# Mutating a nanobody against acyl carrier protein

The target was an acyl carrier protein from a flowering plant (Pentapetalae), one of a family that carries growing acyl chains during fatty acid synthesis.

Target sequence: MGSYEAAMYSKTGGSQNYNQRRLIGVAFTQVFRRHFSEEVSGSFLDKSEVTDRVINCVKNFQKVDPSKVTPNAHFQNDLGLDSLDTVEVVMALEEEFGFEIPDNEADKINSINLAVDFIASHPQAK

Starting nanobody (VHH) sequence: QVQLVETGGGLVQAGGSLRLSCAASGNIHRFNRMGWYRQAPGKQRELVAAILGEGTTGYADSVQGRFTISRDNAKNAVYLQMNSLTPEDTAVYFCNARTFRGGSRSDIEDYWGQGTQVTVSS

A model of the two together, with the target as the first chain:
């Protein structure tokens, strides 16, 4: 467990450069807000719509207390979801939004807001 | 055209081990998600273990530490190593695999095997 997290942080943790990238994040955000030259027939989904749909997907899990499914709820800490539940959530979101969530992104989605941020930034989400 | 075939089920005494295998036939590029479900008589089918490509695995609490899922992407195969089996593990085990063909909801396809019986006697 600790080795896995350390390796993950080491992989993403050219972290001295993370602060540099954060400082230029405005430019990065502007690139993503521009229309991609790809043939995106649908625009990005509205973030409010994505939030509602993600919340509804998660509320459908019998283990989950629906009153705890808030826009910032953490899957493990707030909703009591384990590693299998998290896999099931990712699969439900793929079905709901009609696109594949890459494995490296699926591993990082551990809360409602992170799921929403990823899906809303993905032009293939329907 | 794509068929999933499970093997490795059978009768085993409590404390024993079995290894389930599931391989795809047919022309499919790659499964994105693979997993094992089980269904005991009179109970609902439940997800036991899942694997997301080469990254994350997940296990039901009842099998955590005893079962290990793995996959061979070159063979489009998934495996379930089951150790320390108990009578409560008795069920029909089903292989599941999911693929995506593009950015459309209609392109998600789930494939199921026919199931293999696992019986654990005390």
């Amino acid at each position: 467990m600790g080795s896995y997290e350390a390796a993950m942080y080491s992989k993403t943790g050219g972290s001295q450069n993370y602060n540099q990238r954060r400082l230029i994040g405005v430019a990065f955000t502007q690139v993503f807000r521009r229309h991609f030259s790809e043939e995106v027939s649908g625009s990005f989904l509205d973030k409010s719509e994505v939030t509602d749909r993600v919340i509804n997907c998660v509320k459908n899990f019998q283990k989950v207390d629906p009153s705890k499914v808030t826009p910032n709820a953490h899957f493990q800490n707030d909703l009591g979801l384990d590693s299998l539940d998290t896999v099931e959530v990712v699969m439900a979101l793929e079905e709901e939004f009609g696109f594949e969530i890459p494995d490296n992104e699926a591993d990082k989605i551990n809360s409602i807001n992170l799921a929403v941020d990823f899906i809303a930034s993905h032009p293939q989400a329907k | 055209q794509v068929q999933l075939v499970e093997t490795g089920g059978g009768l085993v005494q409590a404390g024993g081990s079995l290894r389930l295998s599931c391989a795809a036939s047919g022309n499919i590029h790659r499964f994105n998600r693979m997993g094992w479900y089980r269904q005991a008589p009179g109970k609902q089918r439940e997800l036991v273990a899942a694997i997301l490509g080469e990254g994350t695995t997940g296990y039901a609490d009842s099998v955590q530490g005893r079962f290990t899922i793995s996959r061979d992407n070159a063979k489009n195969a998934v495996y379930l190593q089951m150790n320390s089996l108990t009578p409560e593990d008795t069920a029909v085990y089903f292989c599941n695999a999911r693929t995506f063909r593009g950015g459309s909801r209609s392109d998600i396809e789930d494939y199921w095997g026919q199931g293999t019986q696992v019986t654990v006697s005390s």

The site spanned helices and loops from target D82 to D107, where hydrophobic L84, V87, V90 and M91 lay among acidic E88, E94, E95, E100 and D103. Numbering is sequential along each chain, not by an antibody scheme, and all mutations were in the binder. Every structure and binding outcome here was predicted by computation, and none came from an assay.

A script chose each trial's mutations and applied them to the parent sequence, the best design up to that point.

## Trial 1: N32R, T56H, R105Y

In CDR1, N32 hydrogen-bonded to target E100. In CDR2, T56 hydrogen-bonded to target D107, and in CDR3, R105 only grazed target G98 and K126. Predicted binding was much stronger with N32R, T56H and R105Y, and all were carried forward.

Binder R32 formed salt bridges with target E94, E100 and D103 and a hydrogen bond to the target I101 backbone. Binder H56 kept the bond to target D107 and added packing, while binder Y105 covered target G98, F99 and E100. The pose shifted, pairing binder R33 with target E88. Better charge matching and fuller packing probably both contributed, though no mutation was isolated.

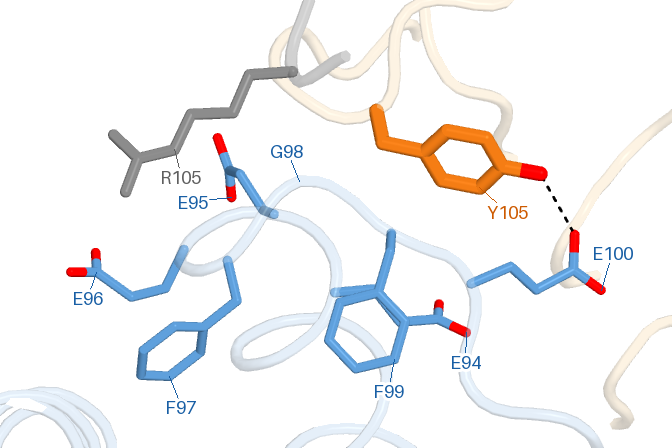
R105Y beside target G98, F99 and E100, with the old side chain gray, the new one orange and target residues blue. Dashes in these pictures mark polar contacts in a single prediction; the description keeps to bonds found in a majority of the models.

## Trial 2: E54D, F100M, Y105L

The backbone of binder E54 bonded to target D103. In CDR3, F100 rested on target M91, E94 and E95, and Y105 on the target's G98–E100 loop. E54D, F100M and Y105L together were predicted to be severely damaging.

No reliable pose emerged. Flat aromatic rings may have covered this surface better than aliphatic chains could.

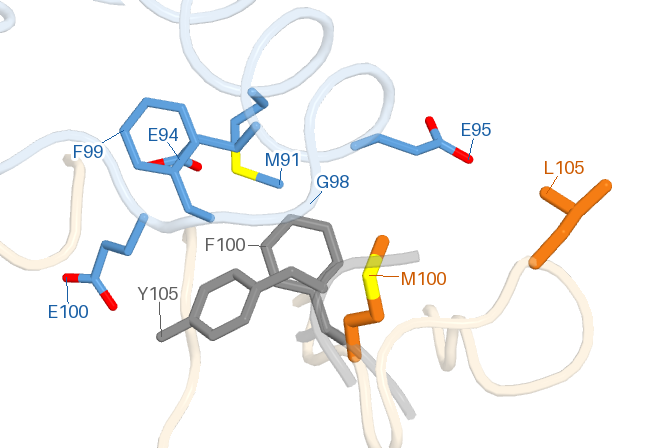
Y105L and F100M, overlaid on the parent pose, near target M91, E94, E95 and G98–E100.

## Trial 3: R30K, E54D

R30K altered a CDR1 residue salt-bridged to target E100, and E54D shortened a CDR2 residue lying against target D103. Although both conserved charge, the modelled interface deteriorated sharply.

The binder could not be placed with confidence, so no contacts explained the loss. E54D, shared with trial 2, was a possible cause.

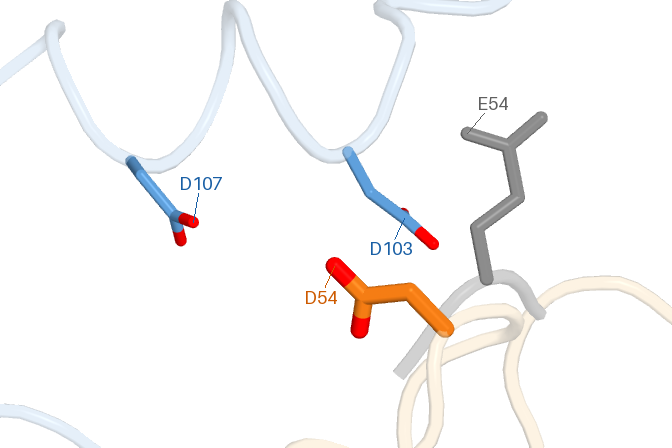
E54D near target D103 and D107.

## Trial 4: R32H, Y59W

R32H replaced the arginine bridging target E94, E100 and D103, while Y59W enlarged a CDR2 residue whose backbone bonded to target S83. Predicted binding was far weaker.

The resulting pose was uncertain. Histidine, shorter than arginine and mostly neutral, probably could not sustain the salt bridges, although the bulky tryptophan may also have mattered.

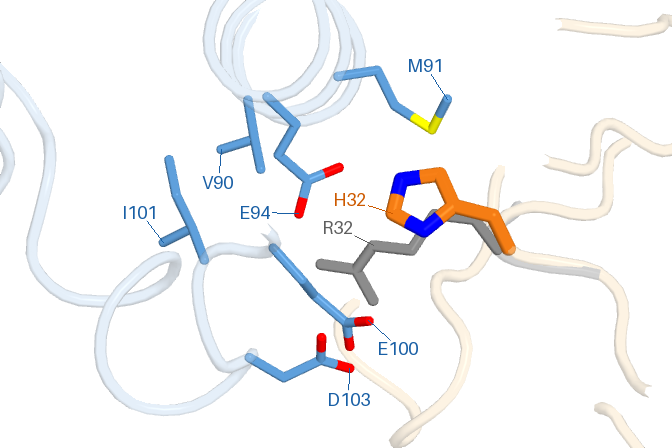
R32H, overlaid on the parent pose, among target E94, E100, I101 and D103.

## Trial 5: R30Y, R32K, R33M

The CDR1 arginines all paired with acids: R30 with target E100, R32 with the cluster around target E94, and R33 with target E88. Introducing R30Y, R32K and R33M was predicted to be highly damaging.

No dependable complex was obtained. Removing two positive charges plausibly left the loop poorly matched to its acidic partner.

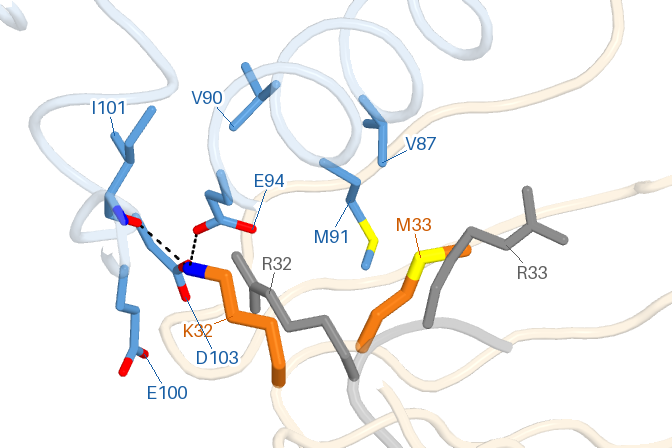
R32K and R33M near target V87, M91, E94 and E100.

## Trial 6: A50L, G53L

A50L and G53L enlarged small CDR2 residues that had skimmed the target, the first at L84 and V87, the second at D103. The modelled interface deteriorated greatly.

The pose was unresolved. Light contact need not mean spare room, and the leucines may have crowded the interface or distorted CDR2.

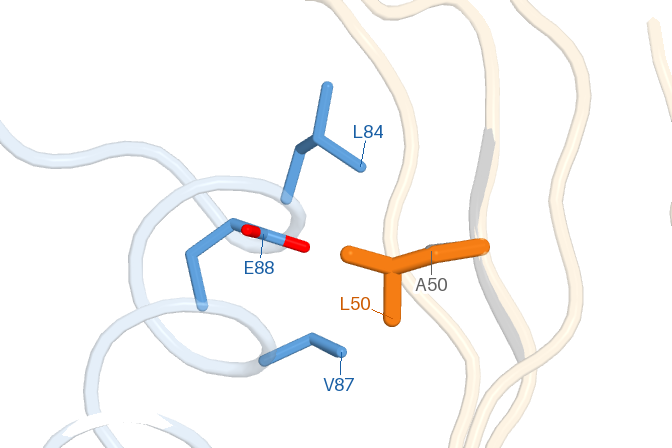
A50L, overlaid on the parent pose, facing target L84, V87 and E88.

## Trial 7: G58P, Y59F, F100L

Binder G58 brushed target S83, L84 and V87, next to the backbone bond from binder Y59 to target S83. Binder F100 lay on the helix bearing target M91. With G58P, Y59F and F100L, predicted binding was much weaker.

New contacts could not be assigned reliably. Proline may have forced an unsuitable backbone geometry, and losing the CDR3 ring may have cost packing.

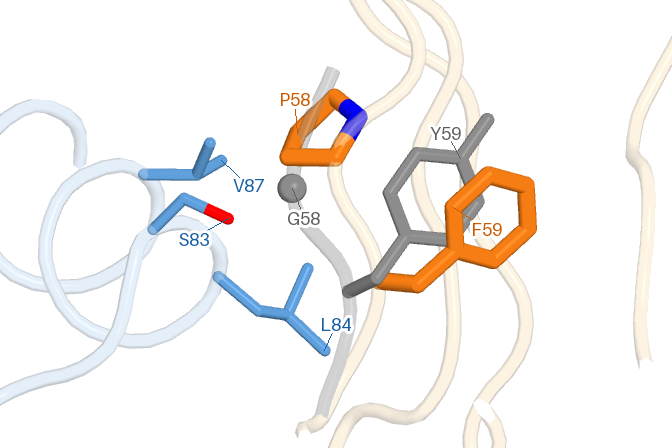
G58P and Y59F beside target S83, L84 and V87.

## Trial 8: G58P, R98K

G58P, again at the glycine near target S83, was paired with R98K in CDR3, where arginine had bridged to target E88 and touched target M91. The pair was predicted to be very damaging.

No convincing pose was found. The recurrence cast suspicion on proline, without excluding lysine's shorter reach.

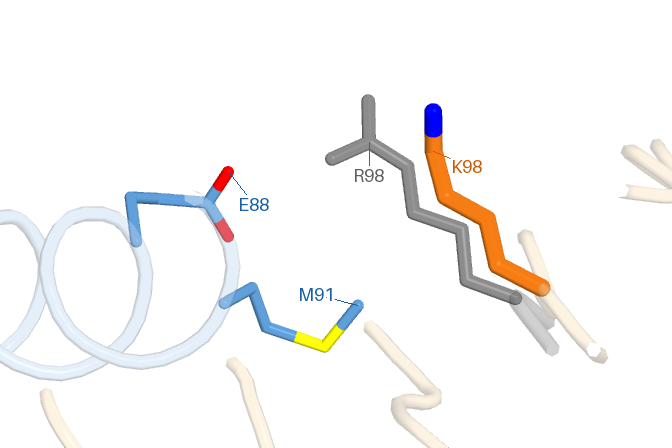
R98K, overlaid on the parent pose, near target E88 and M91.

## Trial 9: G55T, Y59V

G55T and Y59V changed CDR2 residues that bonded through their backbones to target D103 and S83, respectively. The modelled interface improved greatly, and this variant became the parent sequence.

Both backbone bonds survived, and the hydroxyl of binder T55 added a hydrogen bond to target D103. That addition may have outweighed the loss of binder R32's bridge to the same acid and of some packing on target V87. The tyrosine ring at binder position 59 appeared dispensable.

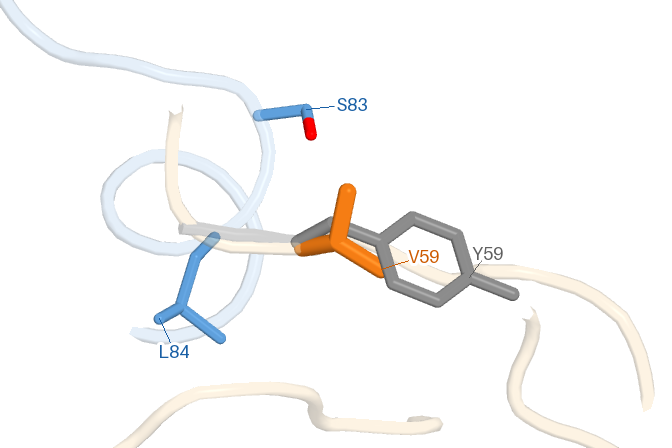
Y59V beside target S83 and L84.

## Trial 10: R32K, L52Y, F100Q

Binder R32 now bridged target E94 and E100. In CDR2, L52 sat against target V90 and M91, while binder F100 covered target M91 and E95. R32K, L52Y and F100Q made predicted binding far weaker.

No pose could be trusted. All the replaced side chains had touched target M91, so the nonpolar packing around that methionine may have been disrupted.

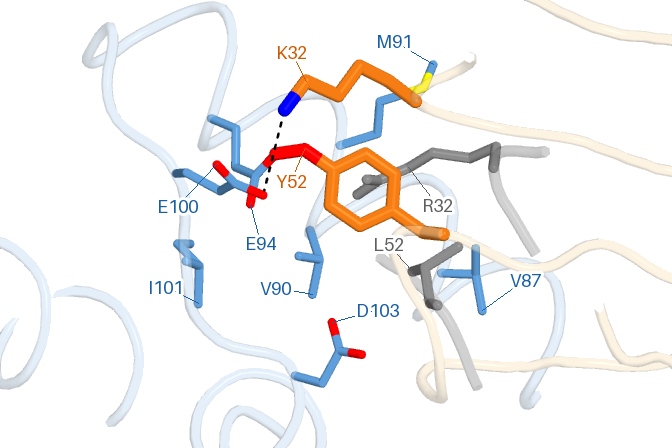
L52Y and R32K around target V90, M91, E94 and E100.

## Trial 11: G58L, I108L

G58L added a side chain where glycine lightly met target S83, L84 and V87, and I108L reshaped a CDR3 contact with target E95. The modelled interface deteriorated badly.

The binder's placement was uncertain. Bulk at its position 58 seemed a likelier cause than the exchange of isomers at 108.

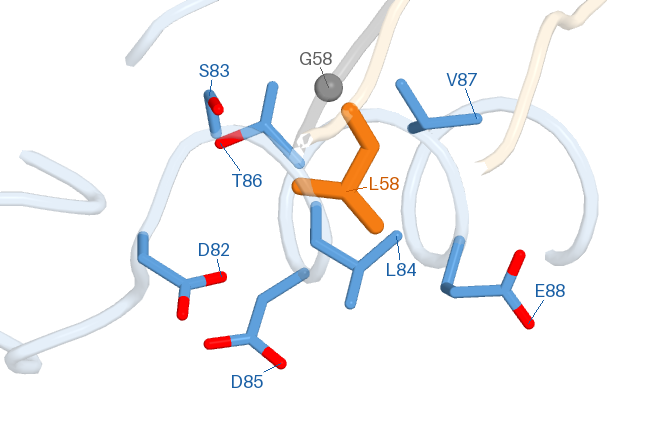
G58L, overlaid on the parent pose, against target D82–E88.

## Trial 12: R33A, G58I

R33A removed a side chain that paired with target E88 and leaned on target M91, and G58I enlarged the glycine near target L84. These mutations were predicted to be strongly damaging.

The binder took a different pose, with its I58 against target S83, L84 and V87 and its A33 scarcely reaching the target. The added packing apparently could not compensate for the lost salt bridge and altered fit.

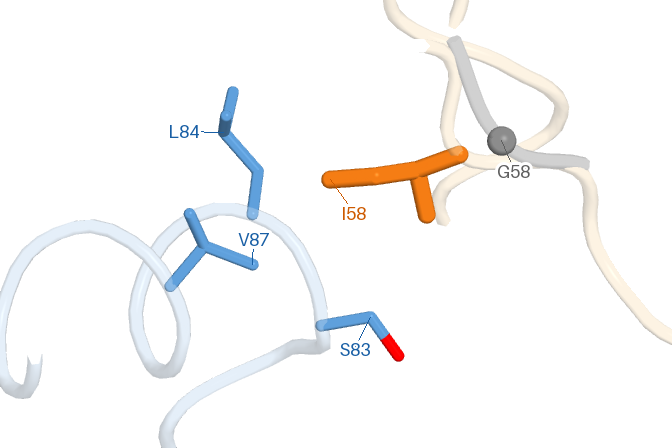
G58I near target S83, L84 and V87, with the parent binder overlaid on the new pose.

## Trial 13: R32E, R33K

R32E reversed the charge facing target E94 and E100, whereas R33K conserved the charge facing target E88. Predicted binding became much weaker.

Binder K33 retained the salt bridge and packing. Binder E32 still touched target M91, but lost the bond to target I101 and placed a carboxylate near target E94 and E100. Replacing attraction with repulsion was the likely cause.

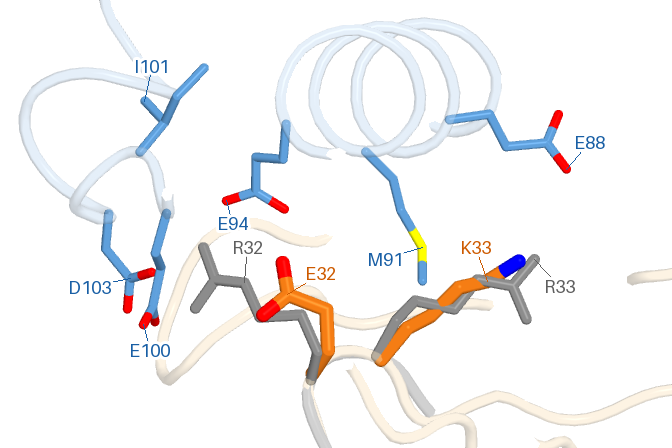
R32E and R33K among target E88, M91, E94 and E100.

## Trial 14: R32K, S106D

Besides its salt bridges, binder R32 contacted target M91 and the target I101 backbone. In CDR3, S106 only grazed target E95. R32K with S106D was predicted to be markedly damaging.

Binder K32 kept the bridges but lost the contacts with target M91 and I101, suggesting that arginine supplied more than charge. Binder D106 made no persistent contact, though its negative charge may also have been unfavorable.

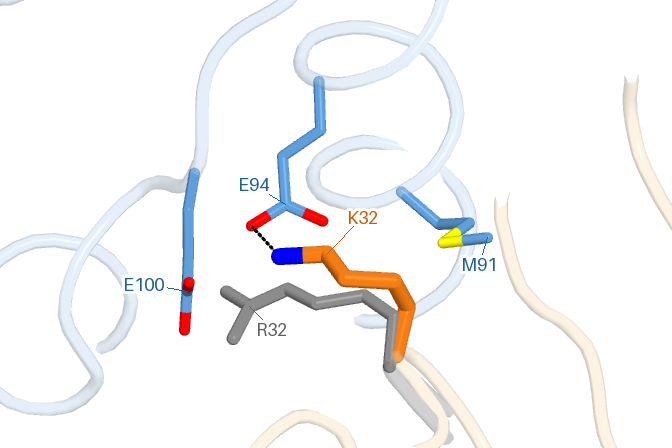
R32K near target M91, E94 and E100, with the parent binder overlaid on the new pose.

## Trial 15: R30K, G53L, D107L

Binder R30 paired with target E100, binder G53 brushed target D103, and the binder's own D107, in CDR3, had no lasting contact. With R30K, G53L and D107L, the modelled interface deteriorated steeply.

Binder K30 lost the salt bridge, and neither leucine packed appreciably. Yet binder R32 regained its bridge to target D103, and packing on target V87 increased, so the contacts did not readily explain so large a decline.

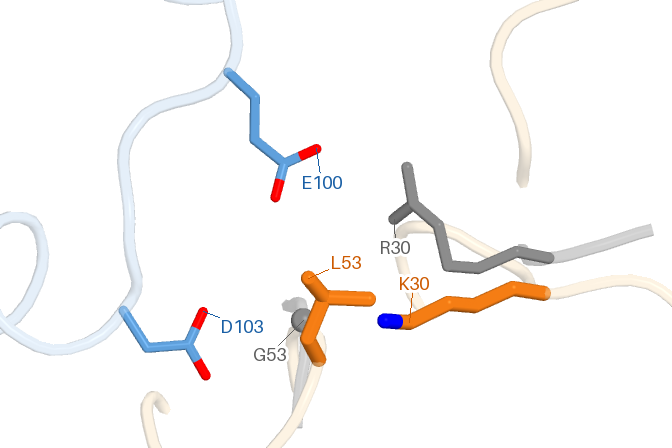
G53L and R30K near target E100 and D103.

## Trial 16: H29S, V59G

H29S changed a CDR1 residue without stable target contact, and V59G removed the side chain from a residue whose backbone bonded to target S83. The pair was predicted to be advantageous and entered the parent sequence.

Binder G59 kept that bond and added a backbone-to-backbone hydrogen bond with target L84, perhaps permitted by glycine's flexibility. Binder S29 made no regular contact, and binder R30 lost its bridge to target E100.

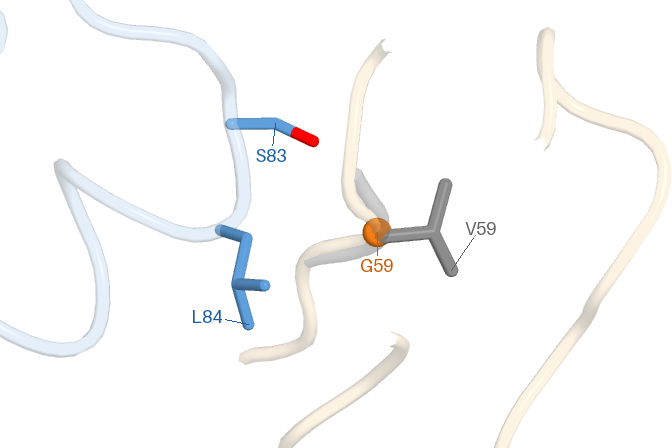
V59G beside target S83 and L84.

## Trial 17: Y105F, I108L

Y105F removed the hydroxyl from the ring lying on target E95 and G98–E100, and I108L altered another CDR3 contact with target E95. Predicted binding was stronger, and both mutations were kept.

Binder F105 still covered the target loop, and binder L108 still met target E95. The contacts did not explain the gain, but the hydroxyl appeared unnecessary, and G58L became a still likelier cause of the decline in trial 11.

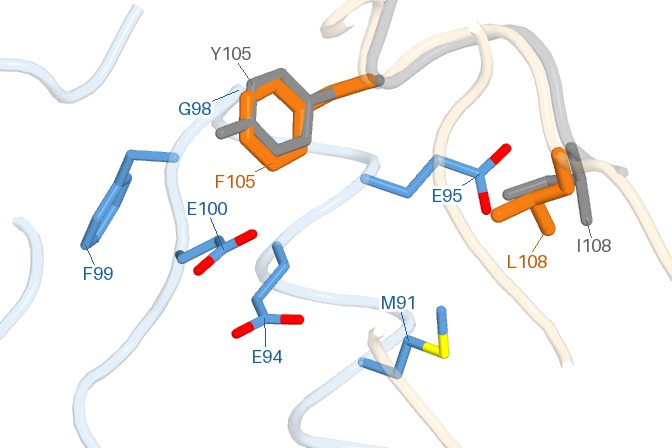
Y105F and I108L near target E95, G98, F99 and E100.

## The final design and the target's preferences

The best design came from trial 17. It carried H29S, N32R, G55T, T56H, Y59G, R105F and I108L, with a confidently modelled interface and far stronger predicted binding than the starting nanobody.

Final sequence: QVQLVETGGGLVQAGGSLRLSCAASGNISRFRRMGWYRQAPGKQRELVAAILGETHTGGADSVQGRFTISRDNAKNAVYLQMNSLTPEDTAVYFCNARTFRGGSFSDLEDYWGQGTQVTVSS

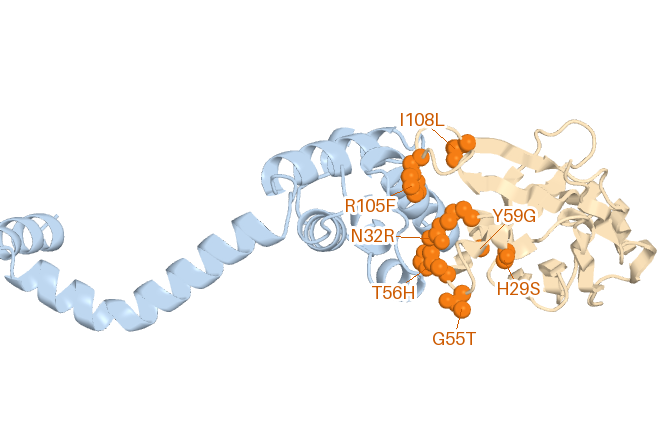
The final complex, with the target pale blue, the binder pale orange and side chains differing from the start as orange spheres.

The predictions favored arginine at binder position 32, where it combined salt bridges to target E94 and E100 with packing and a bond to the target backbone, and a positive residue at binder 33 facing target E88. Binder L52, R98 and F100 completed the packing around target M91, and framework L47 lay on target L84. An aromatic ring at binder 105 suited the target's G98–E100 loop. In CDR2, hydrogen-bonding T55 and H56 suited target D103 and D107, while glycine at binder 59 accompanied backbone bonds to target S83 and L84.

The predictions disfavored variants that replaced binder R32, even with lysine, stripped positive charge from CDR1, removed the ring of binder F100, or put larger residues at binder G53 or G58. Because mutations always came in groups, these preferences at single positions remained inferences.